A glutamine projected from a β-strand in the middle of the site studied here, with further strands to one side and loops to the other. It belonged to an LPS-assembly lipoprotein from Phyllobacteriaceae, the target of an antibody Fv. All structures and effects described were derived by computation, and none was measured experimentally.

The target sequence, possibly one domain of the protein, was: MTGSVNDNIRSKLASISINQPGDRVTQEVRNNLIFLFGGGAGEPTSPVYSLQLGISSRDLSLLLVQNATNDKSGQPTAGSMRMTGNYTLTRLSDGKVVGNGTRIVTADYDAPRQRYAVLRAQRDANIRAAREVAEAINLSIAQDLSKL

The starting design was: VH: DVQLQESGPSLVKPSQTLSLTCSVTGDSDRKGYYSWIRKFPGNRLEYMGYVNSTGWTSYNPSLKSRISITRDTSKNQYYLDLNSVTTEDTATYYCANNLLAYWGQGTLVTVSA VL: DIVLTQSPATLSVTPGNSVSLSCRASQSLGFYFHWYQQKSHESPRLLIKFVSHTASGIPSRFSGSGSGTDFTLSINSVETEDFGMYFCQQSFSNPYTFGGGTKLEIK

Computed backbone of the complex, before any changes:
């Protein structure tokens, strides 16, 4: 979020279209980026750039506090969701790649013993990671665009 | 400017792995992605997948269990492996760069006993 | 998968006349739509990227238009080197798909 007096960068961000609606996690990152690029105006009607996203999410091995102490009282354990966001930014007029990169974030969660509670915690971690990776990609793209 | 050339066997037996190489010259920025496409008899084109400059891959779901696309950045080469082929995999195989702007010459691969 | 339907399957034209080739998508594509040419014994060549952006080295007689699900390739004053196959392609969602092609031939 720039309180930018740099209208050139804001104008370029607002002109980015994003392809590949993808799976749920990719859709979450895509939705965050649409908001970050357009400030609530939605997707551009006359895009200048195309953004190709690749998003993956991996649950790093659960940190099970009980594995060392074997605590069976139902105390929560912790987990960590790693999200990798890959992007390629292409200018439509000439098809040149004007930026690319990979960003990796993690989001921690409490892993209670109940299976449904764990699934909900994992989903919530994915949502948080998607927001963070979108913010990282947005910053990287703003930097890529500033070099034009 | 960018030139691509496919190489590999022209005949593969059923159940074997089809392995092809795409050699690229003239791509000085190397920031994009390289794709594999095949053309079946009867003019039907199928996009198989890509690998990009960071190693990220994306595959056609119909091939996901059998396909691997990899790269060797030092040689500027891109590889297609398609496992467990059948006669239905007989096609001309192409590699192409970003936006499929430049394509190789294509190589016909026949799968036959 | 997104289906691209090209029409007509074959288009016969006398050199010097203008033609339009049609491609219809099974869902909206935004700008993720491209046209390719393939002449006999050659590899495909990119003509138009992102609906309307002419690729490098493509003569100005080629132009693209359309939106949503309906896209058109126009060739103004067809020349003898333009005969061959034309394919549309979408890059909106995986898997990317191609149309079945339109053959442009001399009348």
């Amino acid at each position: 979020m720039t309180g930018s007096v740099n209208d050139n960068i804001r104008s370029k961000l607002a002109s980015i279209s994003i392809n590949q609606p993808g799976d749920r996690v990719t859709q979450e990152v895509r939705n965050n980026l649409i908001f970050l690029f357009g400030g609530g105006a939605g997707e551009p009607t006359s895009p200048v750039y195309s953004l190709q996203l690749g998003i993956s999410s991996r649950d790093l091995s659960l940190l099970l506090v009980q594995n060392a102490t074997n605590d069976k009282s139902g105390q929560p354990t912790a987990g960590s969701m790693r999200m990798t966001g890959n992007y390629t930014l292409t200018r439509l007029s000439d098809g040149k790649v004007v930026g690319n990169g990979t960003r990796i974030v993690t989001a921690d969660y409490d892993a209670p013993r109940q299976r449904y509670a764990v699934l909900r915690a994992q989903r919530d971690a994915n949502i948080r990671a998607a927001r963070e990776v979108a913010e990282a990609i947005n910053l990287s793209i703003a930097q890529d665009l500033s070099k034009l | 400017d960018v030139q691509l050339q496919e190489s590999g066997p022209s005949l593969v037996k059923p159940s074997q792995t089809l392995s092809l190489t795409c050699s690229v010259t003239g791509d000085s920025d190397r920031k994009g992605y390289y794709s594999w496409i095949r053309k079946f008899p009867g003019n039907r084109l199928e996009y198989m997948g890509y690998v990009n400059s960071t190693g990220w891959t994306s595959y056609n779901p119909s091939l996901k269990s059998r396909i691997s696309i990899t790269r060797d950045t030092s040689k500027n080469q891109y590889y297609l492996d398609l496992n467990s082929v059948t006669t239905e995999d007989t096609a001309t195989y192409y590699c192409a760069n970003n936006l499929l702007a430049y394509w190789g010459q294509g190589t016909l691969v026949t799968v036959s006993a | 998968d997104i289906v691209l339907t090209q029409s007509p399957a074959t288009l016969s034209v006398t050199p010097g006349n203008s033609v339009s080739l049609s491609c219809r998508a099974s869902q909206s594509l935004g700008f993720y739509f491209h046209w390719y040419q393939q002449k006999s014994h050659e590899s495909p060549r990119l003509l138009i990227k992102f609906v309307s952006h002419t690729a490098s080295g493509i003569p100005s007689r080629f132009s693209g238009s359309g939106s949503g699900t309906d896209f058109t390739l126009s060739i103004n004053s067809v020349e003898t080197e333009d005969f061959g196959m034309y394919f549309c392609q979408q890059s909106f969602s995986n898997p990317y798909t191609f149309g079945g092609g339109t053959k442009l031939e001399i009348k």

Residues marked HC or LC belong to the antibody's heavy or light chain, numbered sequentially along each, and unmarked residues belong to the target. Initially, HC Tyr50 and LC Tyr96 hydrogen-bonded to the central glutamine, Gln52. The heavy chain reached the strands around Asn86 and Asn100, while the light chain met the loops around Asn19, Pro47 and Ser93. Each variant was built on the best design so far and compared with it.

The first variant changed LC phenylalanine 31 to serine, LC serine 91 to arginine and LC phenylalanine 92 to lysine. LC Phe31 had rested on Thr45 and Pro47, while the other two formed backbone hydrogen bonds with Asn19 and Gln20, respectively. Computed binding fell sharply. No reliable complex emerged, so the responsible mutation could not be identified.

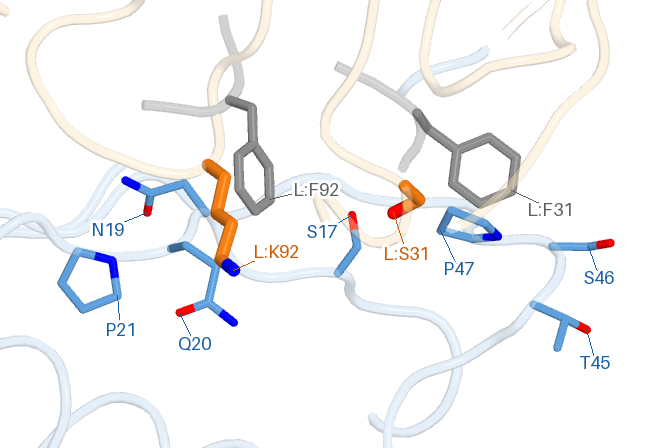
LC phenylalanine 92 to lysine and LC phenylalanine 31 to serine near Gln20, Thr45 and Pro47, with old side chains gray, new ones orange and target residues blue. Here and below, any dashes link polar atoms that lie close in one sampled model; only those that persist from model to model count as bonds in the text.

The second combined HC tryptophan 56 to leucine, LC lysine 49 to histidine and LC histidine 53 to asparagine. The tryptophan had covered Gly54 to Ser56 and Asn86, the lysine had bonded to the Ser93 backbone, and the histidine had touched Leu92 and Ser93. The variant ranked far worse. Its placement was uncertain, perhaps because both chains lost support at once.

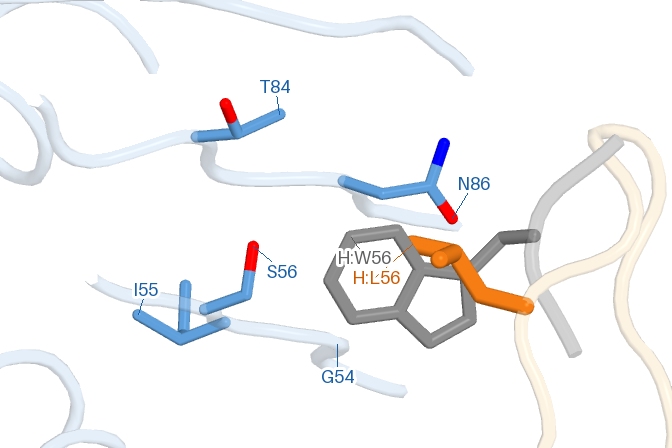
HC tryptophan 56 to leucine beside Gly54, Ile55 and Asn86.

Next came HC tyrosine 50 to leucine, HC serine 58 to threonine and LC phenylalanine 50 to leucine. These removed the tyrosine bonded to Gln52, a serine without steady contacts, and a ring lying against Ser50 and Leu92. A large reduction in affinity was expected. HC Leu50 only grazed Gln52, and LC Leu50 met Pro47 and Leu92. Leucine cannot replace a hydroxyl's hydrogen bond, which may explain part of the loss.

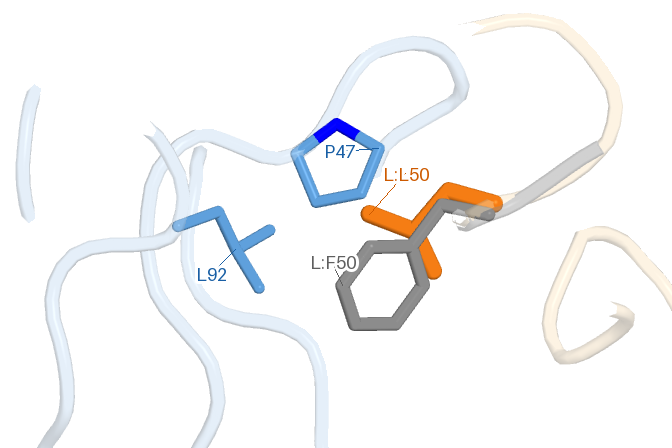
LC phenylalanine 50 to leucine near Pro47 and Leu92, with the old binder superimposed on the new pose.

HC serine 58 to lysine, at a position without steady contact, was paired with LC lysine 49 to glutamine, at a framework position that had engaged Ser93, Asp94 and Gly95. Computed binding went down steeply. HC Lys58 found no partner, and LC Gln49 merely brushed Gly95. The loop probably favored the longer, positive lysine, which could reach a backbone carbonyl near the acidic Asp94.

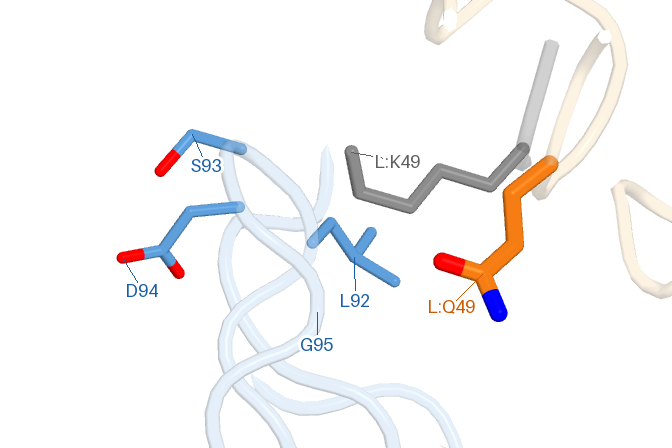
LC lysine 49 to glutamine beside the loop from Leu92 to Gly95.

The fifth variant carried HC tyrosine 50 to phenylalanine, LC phenylalanine 31 to tyrosine and LC phenylalanine 50 to glycine. The original rings had contacted Gln52, Thr45 and Pro47, and Ser50 and Leu92, respectively. It ranked much worse, with no dependable binding mode. Removing the hydroxyl at Gln52 and the whole side chain at Leu92 could both have contributed.

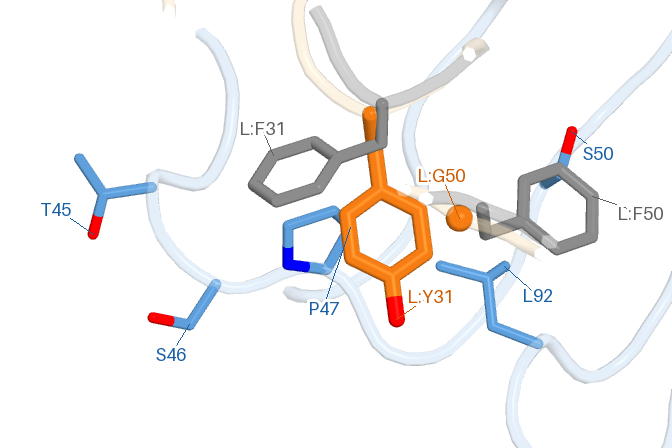
LC phenylalanine 31 to tyrosine and LC phenylalanine 50 to glycine near Pro47 and Leu92, superimposed on the earlier design's pose.

LC phenylalanine 50 to leucine was then combined with LC phenylalanine 92 to tyrosine and LC tyrosine 96 to valine. These positions had touched Ser50 and Leu92, the Gln20 backbone, and Gln52, respectively. The set was expected to reduce affinity greatly. Although the complex could not be modelled with confidence, valine's inability to hydrogen-bond to Gln52 was one plausible cause.

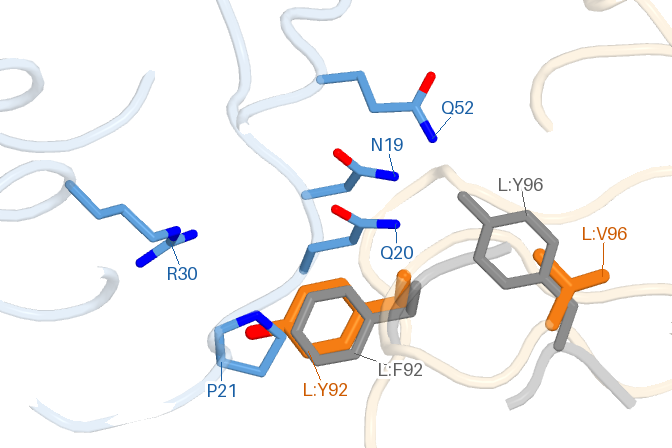
LC phenylalanine 92 to tyrosine and LC tyrosine 96 to valine near Gln20 and Gln52, superimposed on the earlier design's pose.

HC threonine 54 to histidine and LC phenylalanine 92 to leucine altered residues hydrogen-bonded to Asn86 and the Gln20 backbone, respectively. Computed binding dropped heavily. With no trustworthy pose, the contacts offered no explanation.

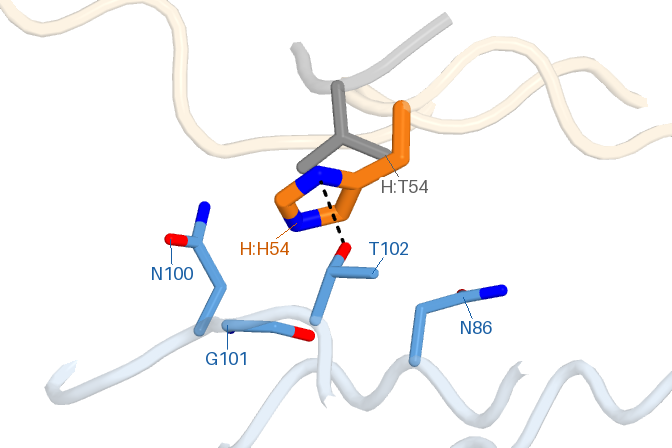
HC threonine 54 to histidine near Asn86, Asn100 and Thr102.

The eighth variant introduced HC lysine 31 to arginine, LC glycine 30 to arginine and LC histidine 53 to isoleucine. The lysine had contacted Val97 and Asn100, the glycine nothing steadily, and the histidine Leu92 and Ser93. It ranked better, and all three mutations were carried forward. HC Arg31 lay against Val97 and Asn100 and bonded to the Val98 backbone. LC Arg30 formed a salt bridge with Glu43, despite approaching the target's like-charged Arg30, and LC Ile53 just reached Leu92. Arginine's reach and hydrogen-bond donors may have suited these edges, but no mutation was isolated.

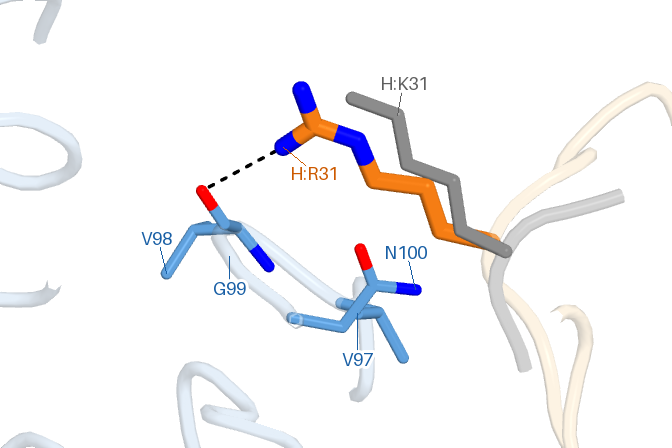
HC lysine 31 to arginine alongside Val97, Val98 and Asn100.

On this background, HC tryptophan 56 to leucine was joined by LC phenylalanine 92 to asparagine and LC serine 93 to isoleucine. The tryptophan had spanned Gly54, Ile55, Thr84 and Asn86, and both light-chain residues had touched Gln20. Computed binding went down markedly, and no convincing pose was found. Losing a broad ring from each chain was a possible reason.

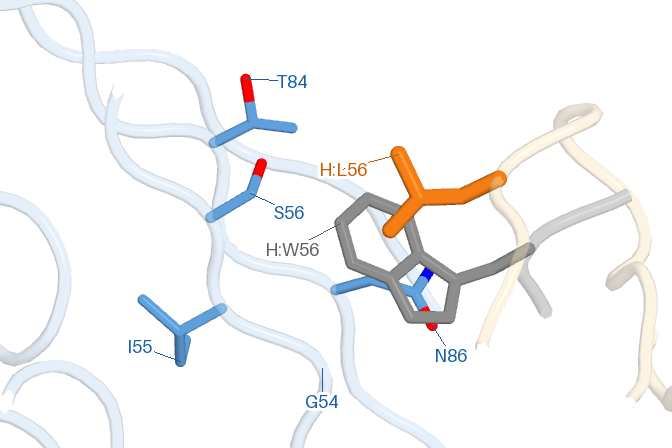
HC tryptophan 56 to leucine near Gly54, Ile55, Thr84 and Asn86.

The tenth variant changed LC tyrosine 32 to phenylalanine and LC phenylalanine 92 to tryptophan. The tyrosine had packed and hydrogen-bonded along Ser17, Ile18 and Asn19, with the phenylalanine against Gln20. The pair was expected to enhance affinity and became the best design so far. LC Phe32 kept the packing without the hydrogen bonds. LC Trp92 retained the backbone pairing, extended over Asn19 and bonded further to Gln20, suggesting that a larger ring with its own donor suited these amides.

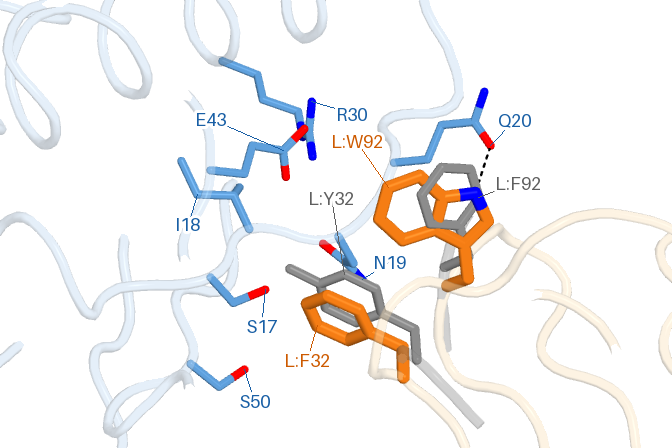
LC tyrosine 32 to phenylalanine and LC phenylalanine 92 to tryptophan along Ser17 to Gln20.

LC arginine 30 to methionine and LC phenylalanine 31 to serine replaced the residues facing Glu43, Thr45 and Pro47. Computed binding was essentially unchanged, and the pair was not retained. LC Met30 skimmed Glu43 and Pro44, while LC Ser31 still touched Pro47. Relief of the repulsion from the target's Arg30 may have offset the lost salt bridge. The tolerance also hinted that LC Ser31 alone had not caused the first variant's decline.

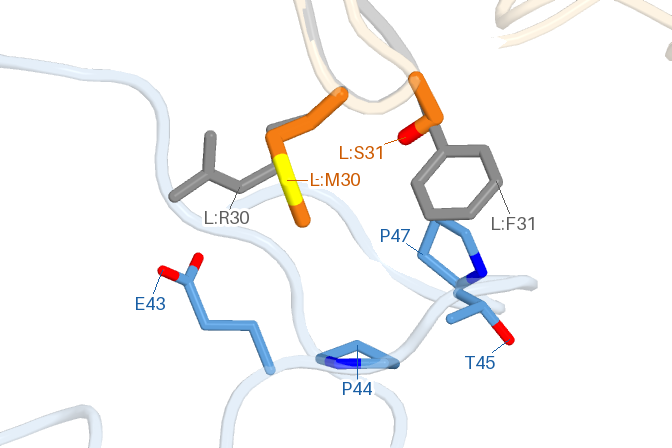
LC phenylalanine 31 to serine and LC arginine 30 to methionine beside Glu43, Thr45 and Pro47.

The next variant combined HC asparagine 52 to methionine, HC tryptophan 56 to phenylalanine and LC phenylalanine 32 to tyrosine, a reversion. The asparagine had bonded to Asn86, the tryptophan had covered Gly54 to Ser56 and Asn86, and the phenylalanine had lain along Ser17 to Asn19. Computed binding went up, and all three were kept. HC Met52 spread across Gln52, Leu53, Asn86 and Tyr87, while HC Phe56 still covered Gly54, Ile55 and Asn86. LC Tyr32 regained its hydrogen bonds and also bonded to Ser50. The flexible methionine may have filled the strand surface better, although the credit could not be divided.

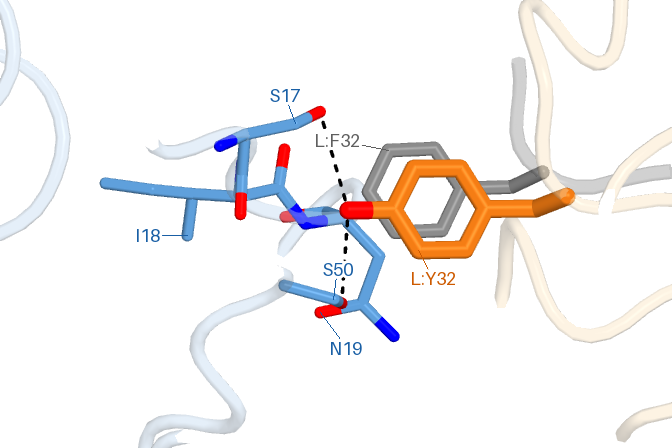
LC phenylalanine 32 to tyrosine among Ser17, Ile18, Asn19 and Ser50.

HC asparagine 98 to threonine and LC tyrosine 32 to glutamine followed. The asparagine had bonded to Thr90 and touched Val97, and the tyrosine had engaged Ser17 to Asn19 and Ser50. The variant ranked about the same and was set aside. HC Thr98 made only marginal contact, while LC Gln32 kept a bond to Ser17 and packed on Asn19. A new bond from HC Tyr33 to Gln52 may have compensated, but the tyrosine's full network appeared dispensable.

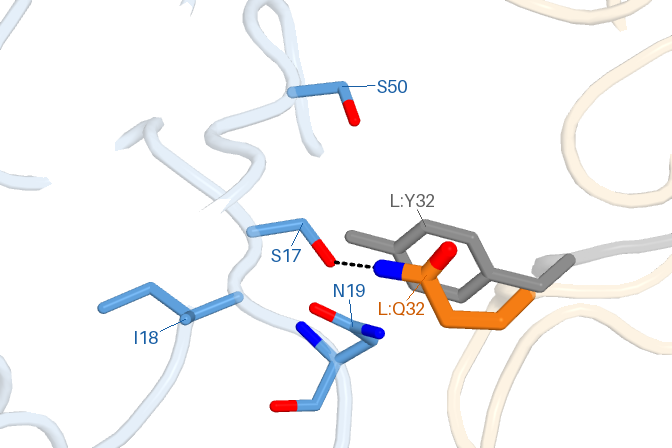
LC tyrosine 32 to glutamine near Ser17, Asn19 and Ser50.

Another variant made the mutations HC aspartate 27 to glutamate, HC serine 53 to arginine and HC phenylalanine 56 to leucine. The aspartate had no steady partner, the serine had bonded to Asn100, and the ring had covered Gly54, Ile55 and Asn86. Affinity was expected to fall substantially. HC Glu27 remained unengaged, HC Arg53 scarcely reached Asn100, and HC Leu56 lost Ile55. Neighboring HC Met52 also lost Leu53 and Asn86, suggesting that the whole loop sat less snugly.

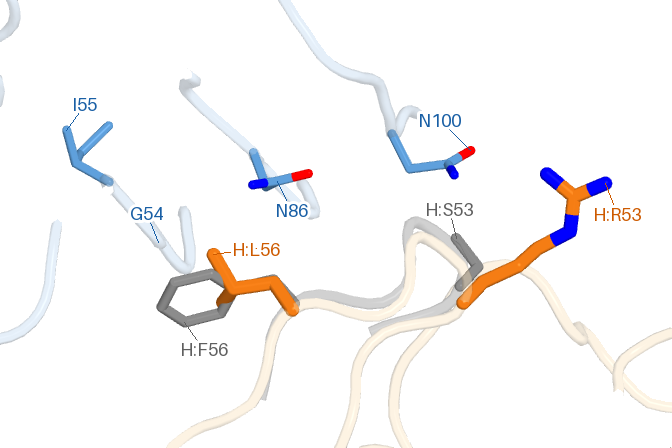
HC phenylalanine 56 to leucine and HC serine 53 to arginine near Gly54, Asn86 and Asn100.

The same loop received HC serine 53 to isoleucine, HC threonine 54 to isoleucine and HC phenylalanine 56 to isoleucine. The hydroxyls had bonded to Asn100 and Asn86, respectively, with the ring over Gly54. This variant ranked worse. HC Ile53 made no steady contact, HC Ile54 only packed against Asn86, and HC Ile56 touched Gly54 to Ser56. Branched side chains probably matched the polar amides poorly and covered the flat glycine patch less well than a ring.

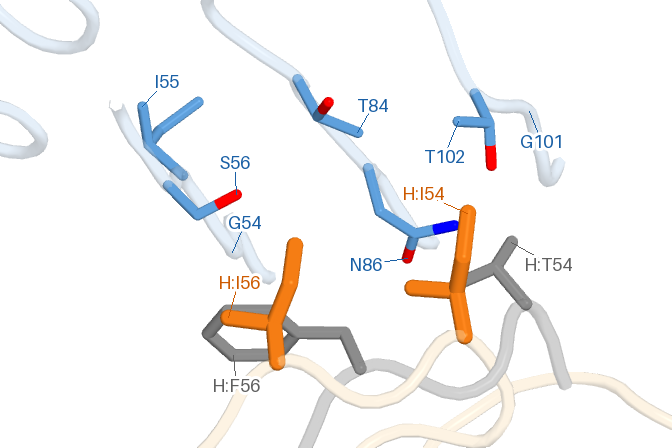
HC phenylalanine 56 to isoleucine and HC threonine 54 to isoleucine near Gly54, Ile55 and Asn86.

HC arginine 31 to isoleucine and HC methionine 52 to histidine replaced a residue now bonded to the Val97 backbone and one spanning Gln52 to Leu53 and Asn86 to Tyr87. Computed binding went down considerably. HC Ile31 still touched Val97 and Asn100 but lost the bond, while HC His52 traded broad packing for a bond to Thr88. Either loss could have mattered.

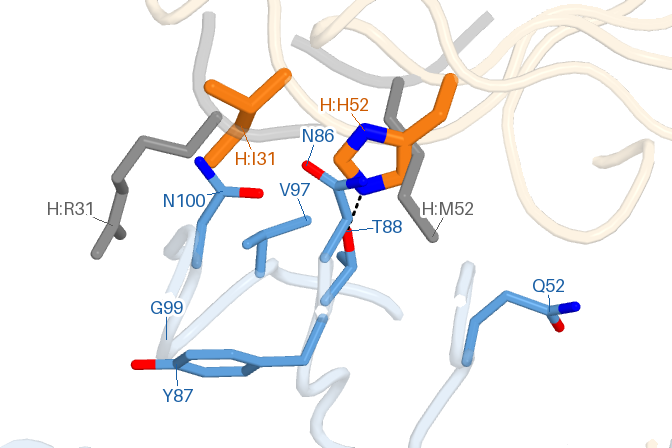
HC methionine 52 to histidine and HC arginine 31 to isoleucine near Gln52, Thr88, Val97 and Asn100.

HC glycine 32 to threonine, HC serine 53 to alanine and LC leucine 29 to isoleucine were also tested together. The glycine had grazed Thr88 and Val97, the serine had bonded to Asn100, and the leucine had no steady contact. Affinity was expected to stay about level, so none was kept. HC Thr32 and HC Ala53 touched the target only lightly, and LC Ile29 remained unengaged. The Asn100 bond thus seemed expendable, at least when the replacement was small.

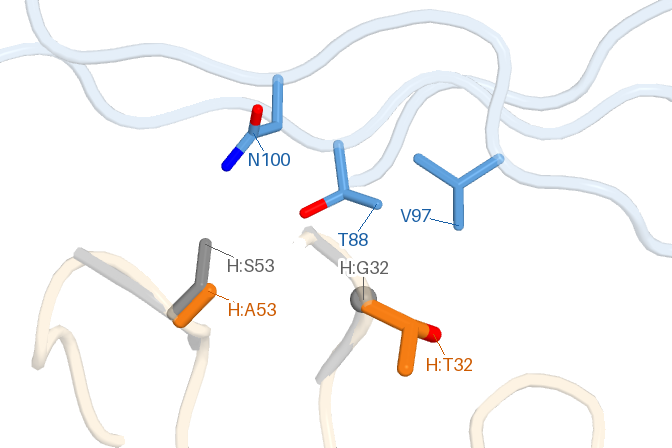
HC glycine 32 to threonine and HC serine 53 to alanine near Thr88, Val97 and Asn100.

The best design overall was the twelfth variant, which ranked far better than the start and had a confidently predicted interface. It carried HC Arg31, HC Met52, HC Phe56, LC Arg30, LC Ile53 and LC Trp92, with LC Tyr32 restored.

Its sequence was: VH: DVQLQESGPSLVKPSQTLSLTCSVTGDSDRRGYYSWIRKFPGNRLEYMGYVMSTGFTSYNPSLKSRISITRDTSKNQYYLDLNSVTTEDTATYYCANNLLAYWGQGTLVTVSA VL: DIVLTQSPATLSVTPGNSVSLSCRASQSLRFYFHWYQQKSHESPRLLIKFVSITASGIPSRFSGSGSGTDFTLSINSVETEDFGMYFCQQSWSNPYTFGGGTKLEIK

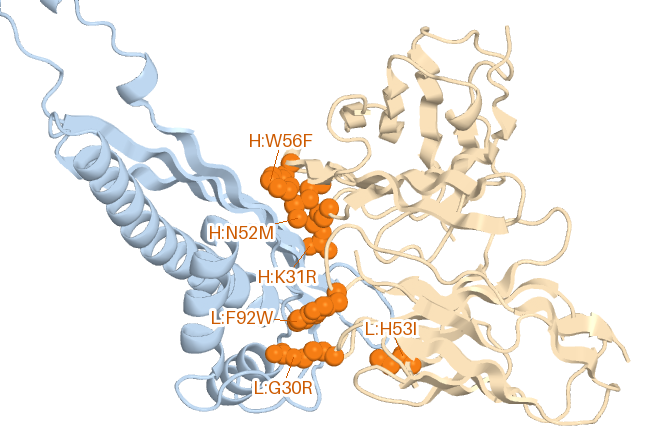
The whole final complex, with the target pale blue, the binder pale orange and side chains differing from the start as orange spheres.

Although the mutations were always tested in groups, the predictions favored a recognizable arrangement. HC Tyr50 and LC Tyr96 supplied hydroxyls to Gln52, flexible HC Met52 lay across the strands, and a flat aromatic ring at HC 56 covered Gly54. On the loop side, they favored LC Trp92 against Asn19 and Gln20, LC Phe50 against Leu92, and LC Lys49 at the Ser93 backbone. HC Arg31, a long hydrogen-bond donor, suited the edge near Val97, and small side chains suited HC 53 and HC 54. LC positions 30 to 32 were more forgiving. The changes to avoid were those found in poorly ranked variants, chiefly aliphatic replacements for the rings at HC 50, HC 56, LC 50, LC 92 and LC 96, bulk at HC 53 or HC 54, and loss of the lysine at LC 49.